Mutating a minibinder against Brucella phosphoribosyl-AMP cyclohydrolase

The target is phosphoribosyl-AMP cyclohydrolase, an enzyme of histidine biosynthesis, from Brucella suis biovar 1. The site spans a helix, neighbouring strands and nearby loops, and the binder is a helical protein of 66 residues.

Target sequence: MSIFPAQPSDKKAVEEGAAFMPRFDASGLITAIVTDARDGELLMVAHMNEEALRLTLETGIAHYWSRSRKTLWKKGETSGNLQSVVELRTDCDQDALWLKVHVAGDGPTCHTGRRSCFYRQVVSSGGKVALTMVSDHDQ

Starting binder: GLSEAQKERRLVEGYVDAYKDYRRRGRAGLAALREILRRMRARRSNSEFFLHPVARVEQIVAAAEQ

Co-folded model of the target and the binder:
Amino acid sequence: MSIFPAQPSDKKAVEEGAAFMPRFDASGLITAIVTDARDGELLMVAHMNEEALRLTLETGIAHYWSRSRKTLWKKGETSGNLQSVVELRTDCDQDALWLKVHVAGDGPTCHTGRRSCFYRQVVSSGGKVALTMVSDHDQ
Amino acid sequence: GLSEAQKERRLVEGYVDAYKDYRRRGRAGLAALREILRRMRARRSNSEFFLHPVARVEQIVAAAEQ
Repeated sequence: MSIFPAQPSDKKAVEEGAAFMPRFDASGLITAIVTDARDGELLMVAHMNEEALRLTLETGIAHYWSRSRKTLWKKGETSGNLQSVVELRTDCDQDALWLKVHVAGDGPTCHTGRRSCFYRQVVSSGGKVALTMVSDHDQ
Repeated sequence: GLSEAQKERRLVEGYVDAYKDYRRRGRAGLAALREILRRMRARRSNSEFFLHPVARVEQIVAAAEQ
């Protein structure tokens, strides 16, 4: 059962009011952007259904929805360590969430074993677009 | 034996399970939450991960005892 109120047509109420009215898309999902509370590093982007968001708010442990695995705990078989939520924000029209987290054991959040899922830079040069690995040592 | 990360994962999974049980059974599930709180407190001094979950469970237990 939903504990989240539906958004009114009044745009000012959504953007300026105090009511949390998350807008789930047609698939019942809301985007979650996840950063490390220690230093602000962008770790991952994931999705929550209503149950995942409810459990996250109630327990303080981040829950996501994996469209491929249908799991509230992991979005994939090798997903990263568990996350405790330090702070949760929403954007102006309440259709995206920002989670600031502590990662269990200071371990990776990416199933590839990396701290962040954003480990490749998109590079455009000479009319070609390619990926290059981001070096952790250059930070 | 389990690594520290694996022990931590099991404890968090136990916490989420105990919380779901408490939501279903109310006060009858409170003993399980108290046990989880004890275990998480024992690990809190070694991990920032447990700082907020411990505070959250403390609030739940305190509210249930009121």

Every structure and outcome here is a computed prediction, untested by experiment.

At the start, the binder's first helix lays V12, Y15 and Y19 across target L82, I61, T59 and E58, while its R23 forms a salt bridge with target E58. From the third helix, F49 nestles among target I61, L82, Q83, S84 and A104. Each variant is made from the best design so far, the incumbent, and compared with it. Mutations are always in the binder.

What does R9->F/E13->F do in the first helix?

Result: Predicted affinity falls, and the starting design stays. Binder R9 originally rests on target L82, while E13 has no steady partner. With two phenylalanines, the binder cannot be placed reliably. Trading charged side chains for greasy rings may suit this surface poorly.

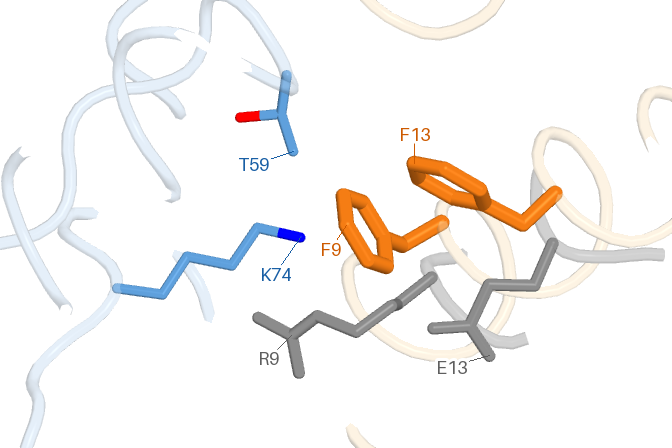
R9->F/E13->F near target T59 and K74, with old side chains gray, new ones orange and target residues blue. Dashes in these pictures mark polar contacts in a single prediction; the discussion ignores those that don't recur across predictions.

How does V16->I/P53->S fare?

Result: Predicted binding is essentially unchanged, so neither mutation is kept. In the incumbent, V16 touches target H63 and P53 touches target S84. The variant's position is uncertain, leaving no way to tell whether the larger isoleucine or the polar serine replaces those contacts.

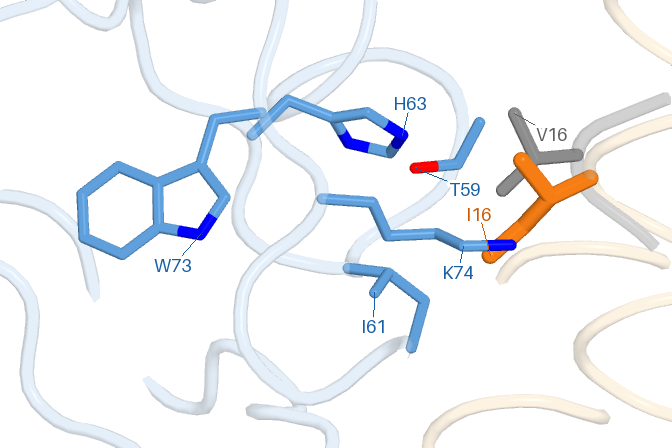
V16->I with target T59, I61, H63, W73 and K74.

What about a charge reversal and a proline, R9->E/A28->P?

Result: The pair is predicted to weaken binding and is dropped. It removes the arginine lying against target L82 and puts proline in the second helix, at a position without lasting target contact. No dependable binding arrangement emerges, and either mutation could be responsible.

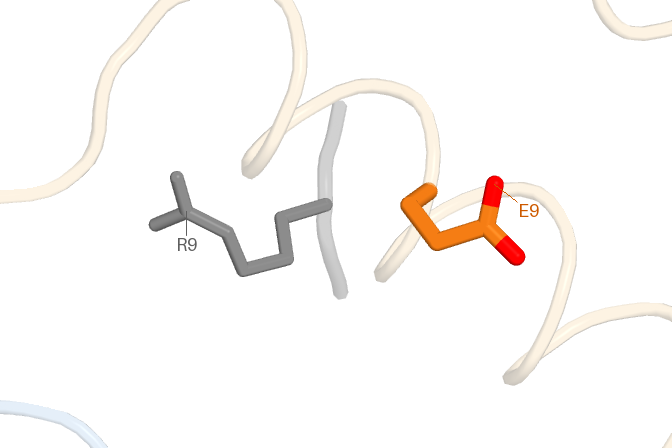
R9->E, with no target residue close enough to draw.

What happens with A32->P/H52->N?

Result: Predicted affinity rises sharply, and this variant becomes the incumbent. Binder position 32, in the second helix, has no steady target contact before or after. Where H52 leaned on target V86, the smaller N52 only grazes target S84, V85, V86 and H102.

Elsewhere, binder F49 gains target H102 and V103 while losing Q83, and binder E13 reaches target L82. Binder Y15 and V16 let go of target I61 and H63, respectively. A smaller residue at 52 may let F49 settle against the strands, but the proline could also contribute.

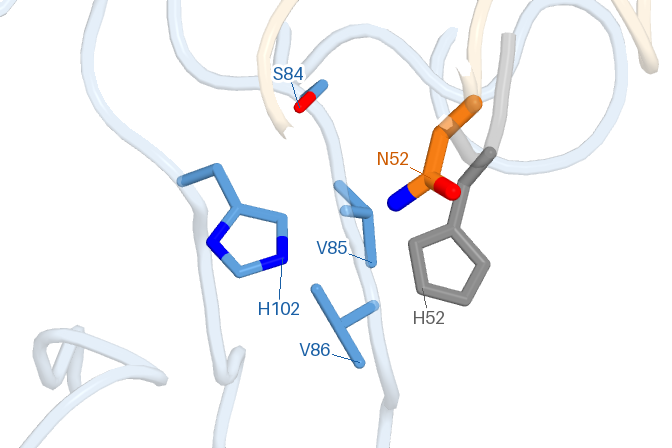
H52->N with target S84, V85, V86 and H102.

Does Q6->E/E8->D, early in the first helix, make a difference?

Result: The predicted effect is strongly negative, and the incumbent stands. Neither original residue holds on to the target in the incumbent, and the variant has no trustworthy placement, so contacts do not explain the loss. Aspartate favors helices less than glutamate does, which might matter.

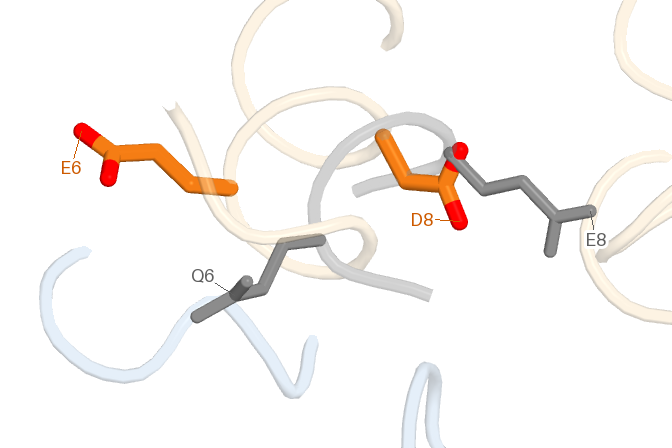
Q6->E/E8->D, with no target residue within drawing range.

What comes of K20->V/E48->Y?

Result: This combination is expected to hurt badly and is discarded. The incumbent's K20 lies against target L55, and its E48 against target H102. Valine may be too short to replace lysine's reach, but with the variant's docking unresolved, the two effects cannot be separated.

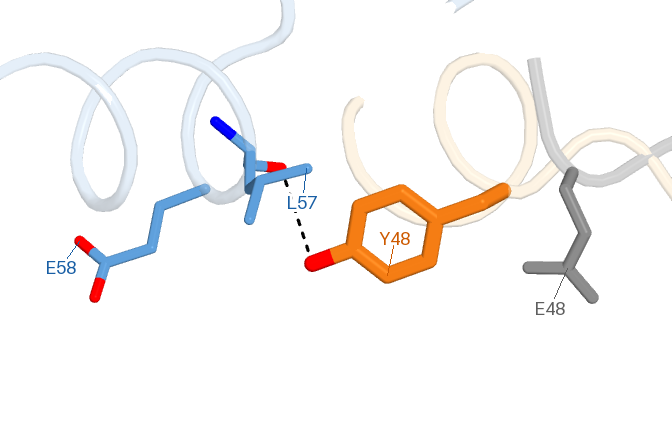
E48->Y with target L57 and E58.

And the same tyrosine in A5->H/E48->Y?

Result: It is predicted to impair binding, so the incumbent remains. Binder A5 only brushes target G105, whereas H5 sits against G105 and D106. Binder Y48 keeps the contact with target H102, and the first helix adds contacts with target G80 and K75. These gains do not explain the decline, though both variants carrying Y48 lose, hinting that glutamate suits this position better.

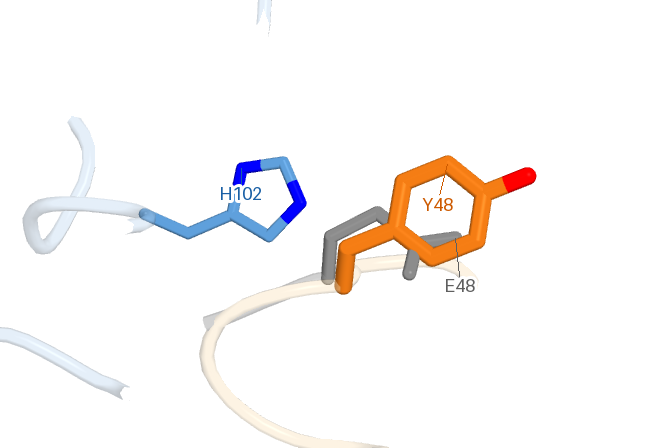
E48->Y beside target H102.

How does the design respond to K20->D/F49->V?

Result: Predicted affinity falls steeply, and neither mutation survives. The incumbent's F49 touches target L82, S84, H102, V103 and A104, a span that valine probably cannot cover. Aspartate also replaces the lysine lying on hydrophobic target L55 with a short acid. Both are plausible costs, but the variant gives no reliable complex to inspect.

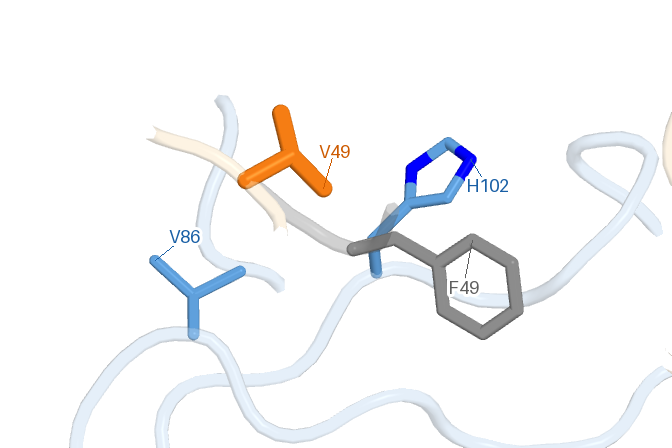
F49->V with target V86 and H102.

What if the ring moves along the third helix, with F49->I/P53->F?

Result: This is predicted to weaken binding greatly and is set aside. The binder again lacks a well-defined position. Isoleucine may not fill the space left by F49, and phenylalanine may crowd the spot where binder P53 meets target I61 and S84.

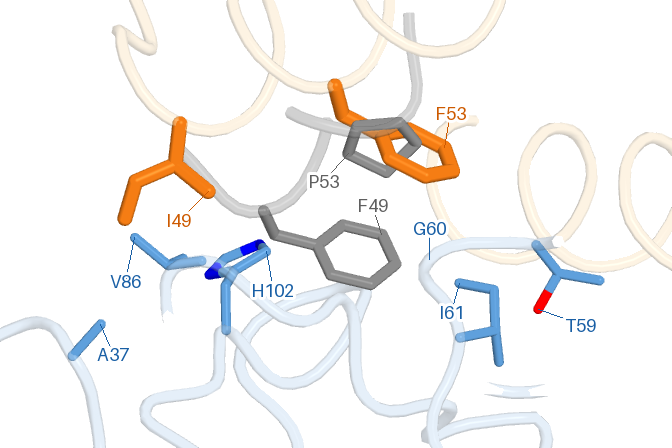
F49->I/P53->F with target A37, T59, G60, I61, V86 and H102.

What does V16->L/P53->V bring?

Result: The pair is predicted to improve binding and enters the incumbent. Binder V16 touched target I61 and W73, while the longer L16 reaches T59, I61 and K74. Binder V53 only skims target I61 and S84, where proline sat more closely. Binder R9 gains hydrogen bonds to the backbone of target G76 and G80, and binder E13 trades target L82 for a salt bridge with K74. Leucine's reach is a plausible cause, although it is not tested alone.

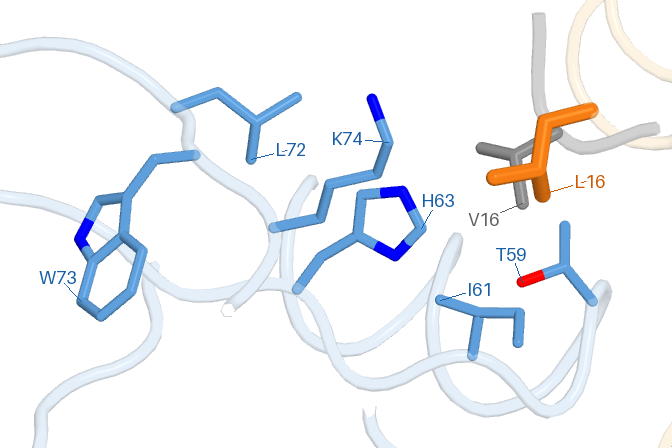
V16->L with target T59, I61, H63, L72, W73 and K74.

Where does L16->I/N52->Y lead?

Result: The predicted effect is negative, so L16 and N52 stay. By now, binder N52 hydrogen bonds to target S84 and the backbone of V85. Tyrosine lies against target V86 and H102 without those bonds. Binder I16 loses target T59, and binder R9 loses its hydrogen bonds to the target backbone. New salt bridges, from binder R23 to target E51 and binder E48 to target R38, apparently do not compensate.

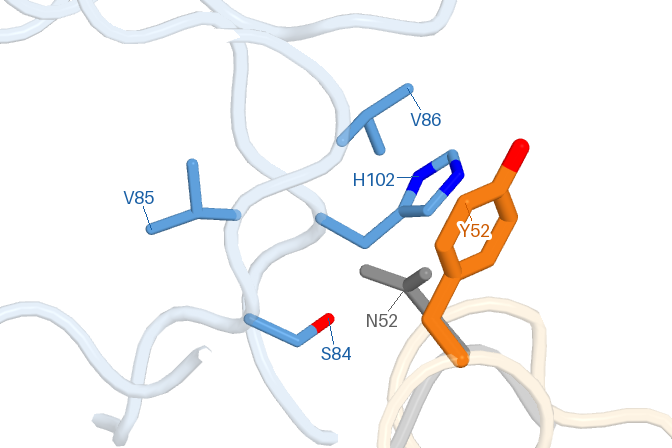
N52->Y with target S84, V85, V86 and H102.

What if P32->A/N52->H restores two starting residues?

Result: The reversal is expected to hurt and is not adopted. Binder position 32 still has no steady partner. Histidine keeps the hydrogen bond to target V85 and touches V86, but gives up S84, and binder F49 also loses its backbone hydrogen bond to that serine. This suggests that compact asparagine fits the strand better.

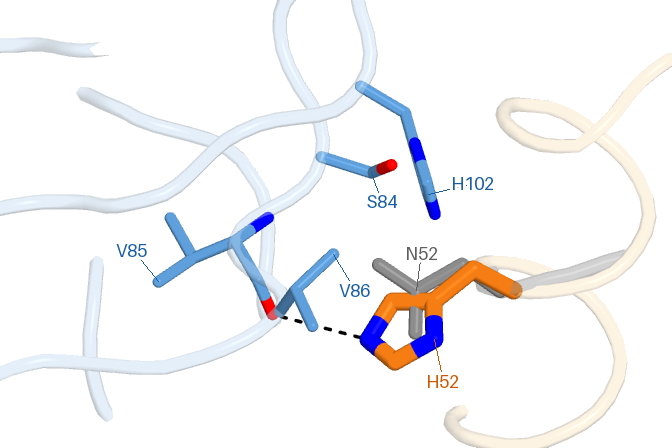
N52->H with target S84, V85, V86 and H102.

How does E8->D/N52->H compare?

Result: Predicted affinity falls a long way, leaving the incumbent in place. Binder H52 again bonds to target V85 but not S84, and binder E13 loses its salt bridge with target K74. Binder position 8 has no steady contact in either form. Still, both variants containing D8 fare very poorly, so an indirect cost, perhaps to the helix, seems possible.

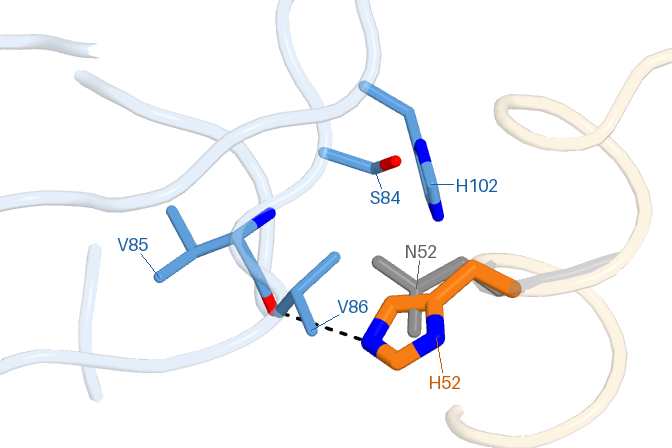
N52->H alongside target S84, V85, V86 and H102.

What is the effect of K20->Y/I60->V?

Result: It is predicted to strengthen binding, and both mutations are kept. Binder K20 no longer has a steady contact in the incumbent, whereas Y20 rests on target L55 and hydrogen bonds to target H63. Binder position 60 just grazes target E58 either way. The gain comes despite lost contacts from binder R9, E13 and F49 to target L82, K74 and I61, respectively. Tyrosine's ring and hydroxyl seem well matched to this mixed patch, though valine's share is unknown.

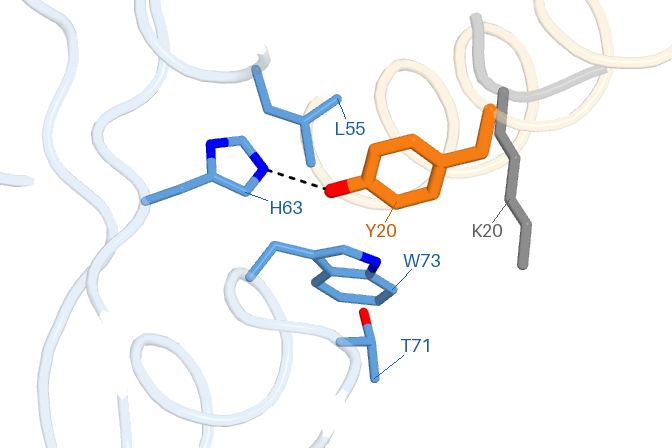
K20->Y with target L55, H63, T71 and W73.

That variant is the best overall, carrying V16->L/K20->Y/A32->P/H52->N/P53->V/I60->V. It is predicted to bind far better than the start, and its interface is modelled with confidence.

Final binder: GLSEAQKERRLVEGYLDAYYDYRRRGRAGLAPLREILRRMRARRSNSEFFLNVVARVEQVVAAAEQ

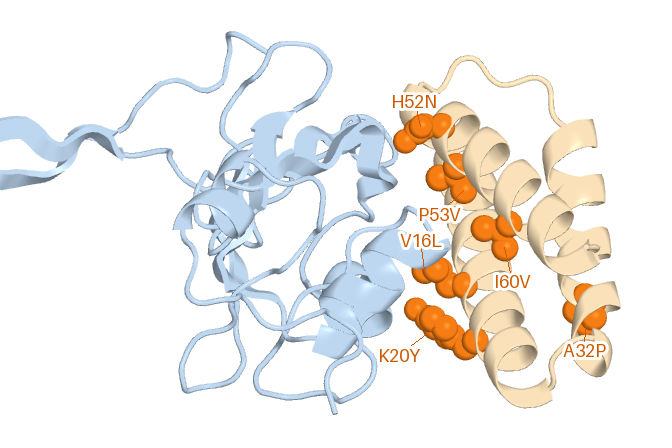
The whole final complex, with the target pale blue, the binder pale orange and side chains that differ from the start as orange spheres.

The predictions favor a binder that grips this target with two helices. On the first, hydrophobic V12 and L16 cover target I61 and its neighbours L82 and T59. Binder Y15, Y19 and Y20 combine packing with hydrogen bonds to target T59, E58 and H63, respectively, and positively charged R23 pairs with target E58. On the third helix, the favored side chains are a broad aromatic at 49, across the target's strands, and a small amide at 52, bonding to target S84 and V85. Binder E48 rests on target H102, and binder R56 bonds to the backbone of target L57.

Because the mutations come in pairs, the cautions are inferences. The predictions argue against small branched residues at binder position 49, rings at 48 or 52, valine or aspartate at 20, aspartate at 8, and phenylalanine or glutamate in place of R9.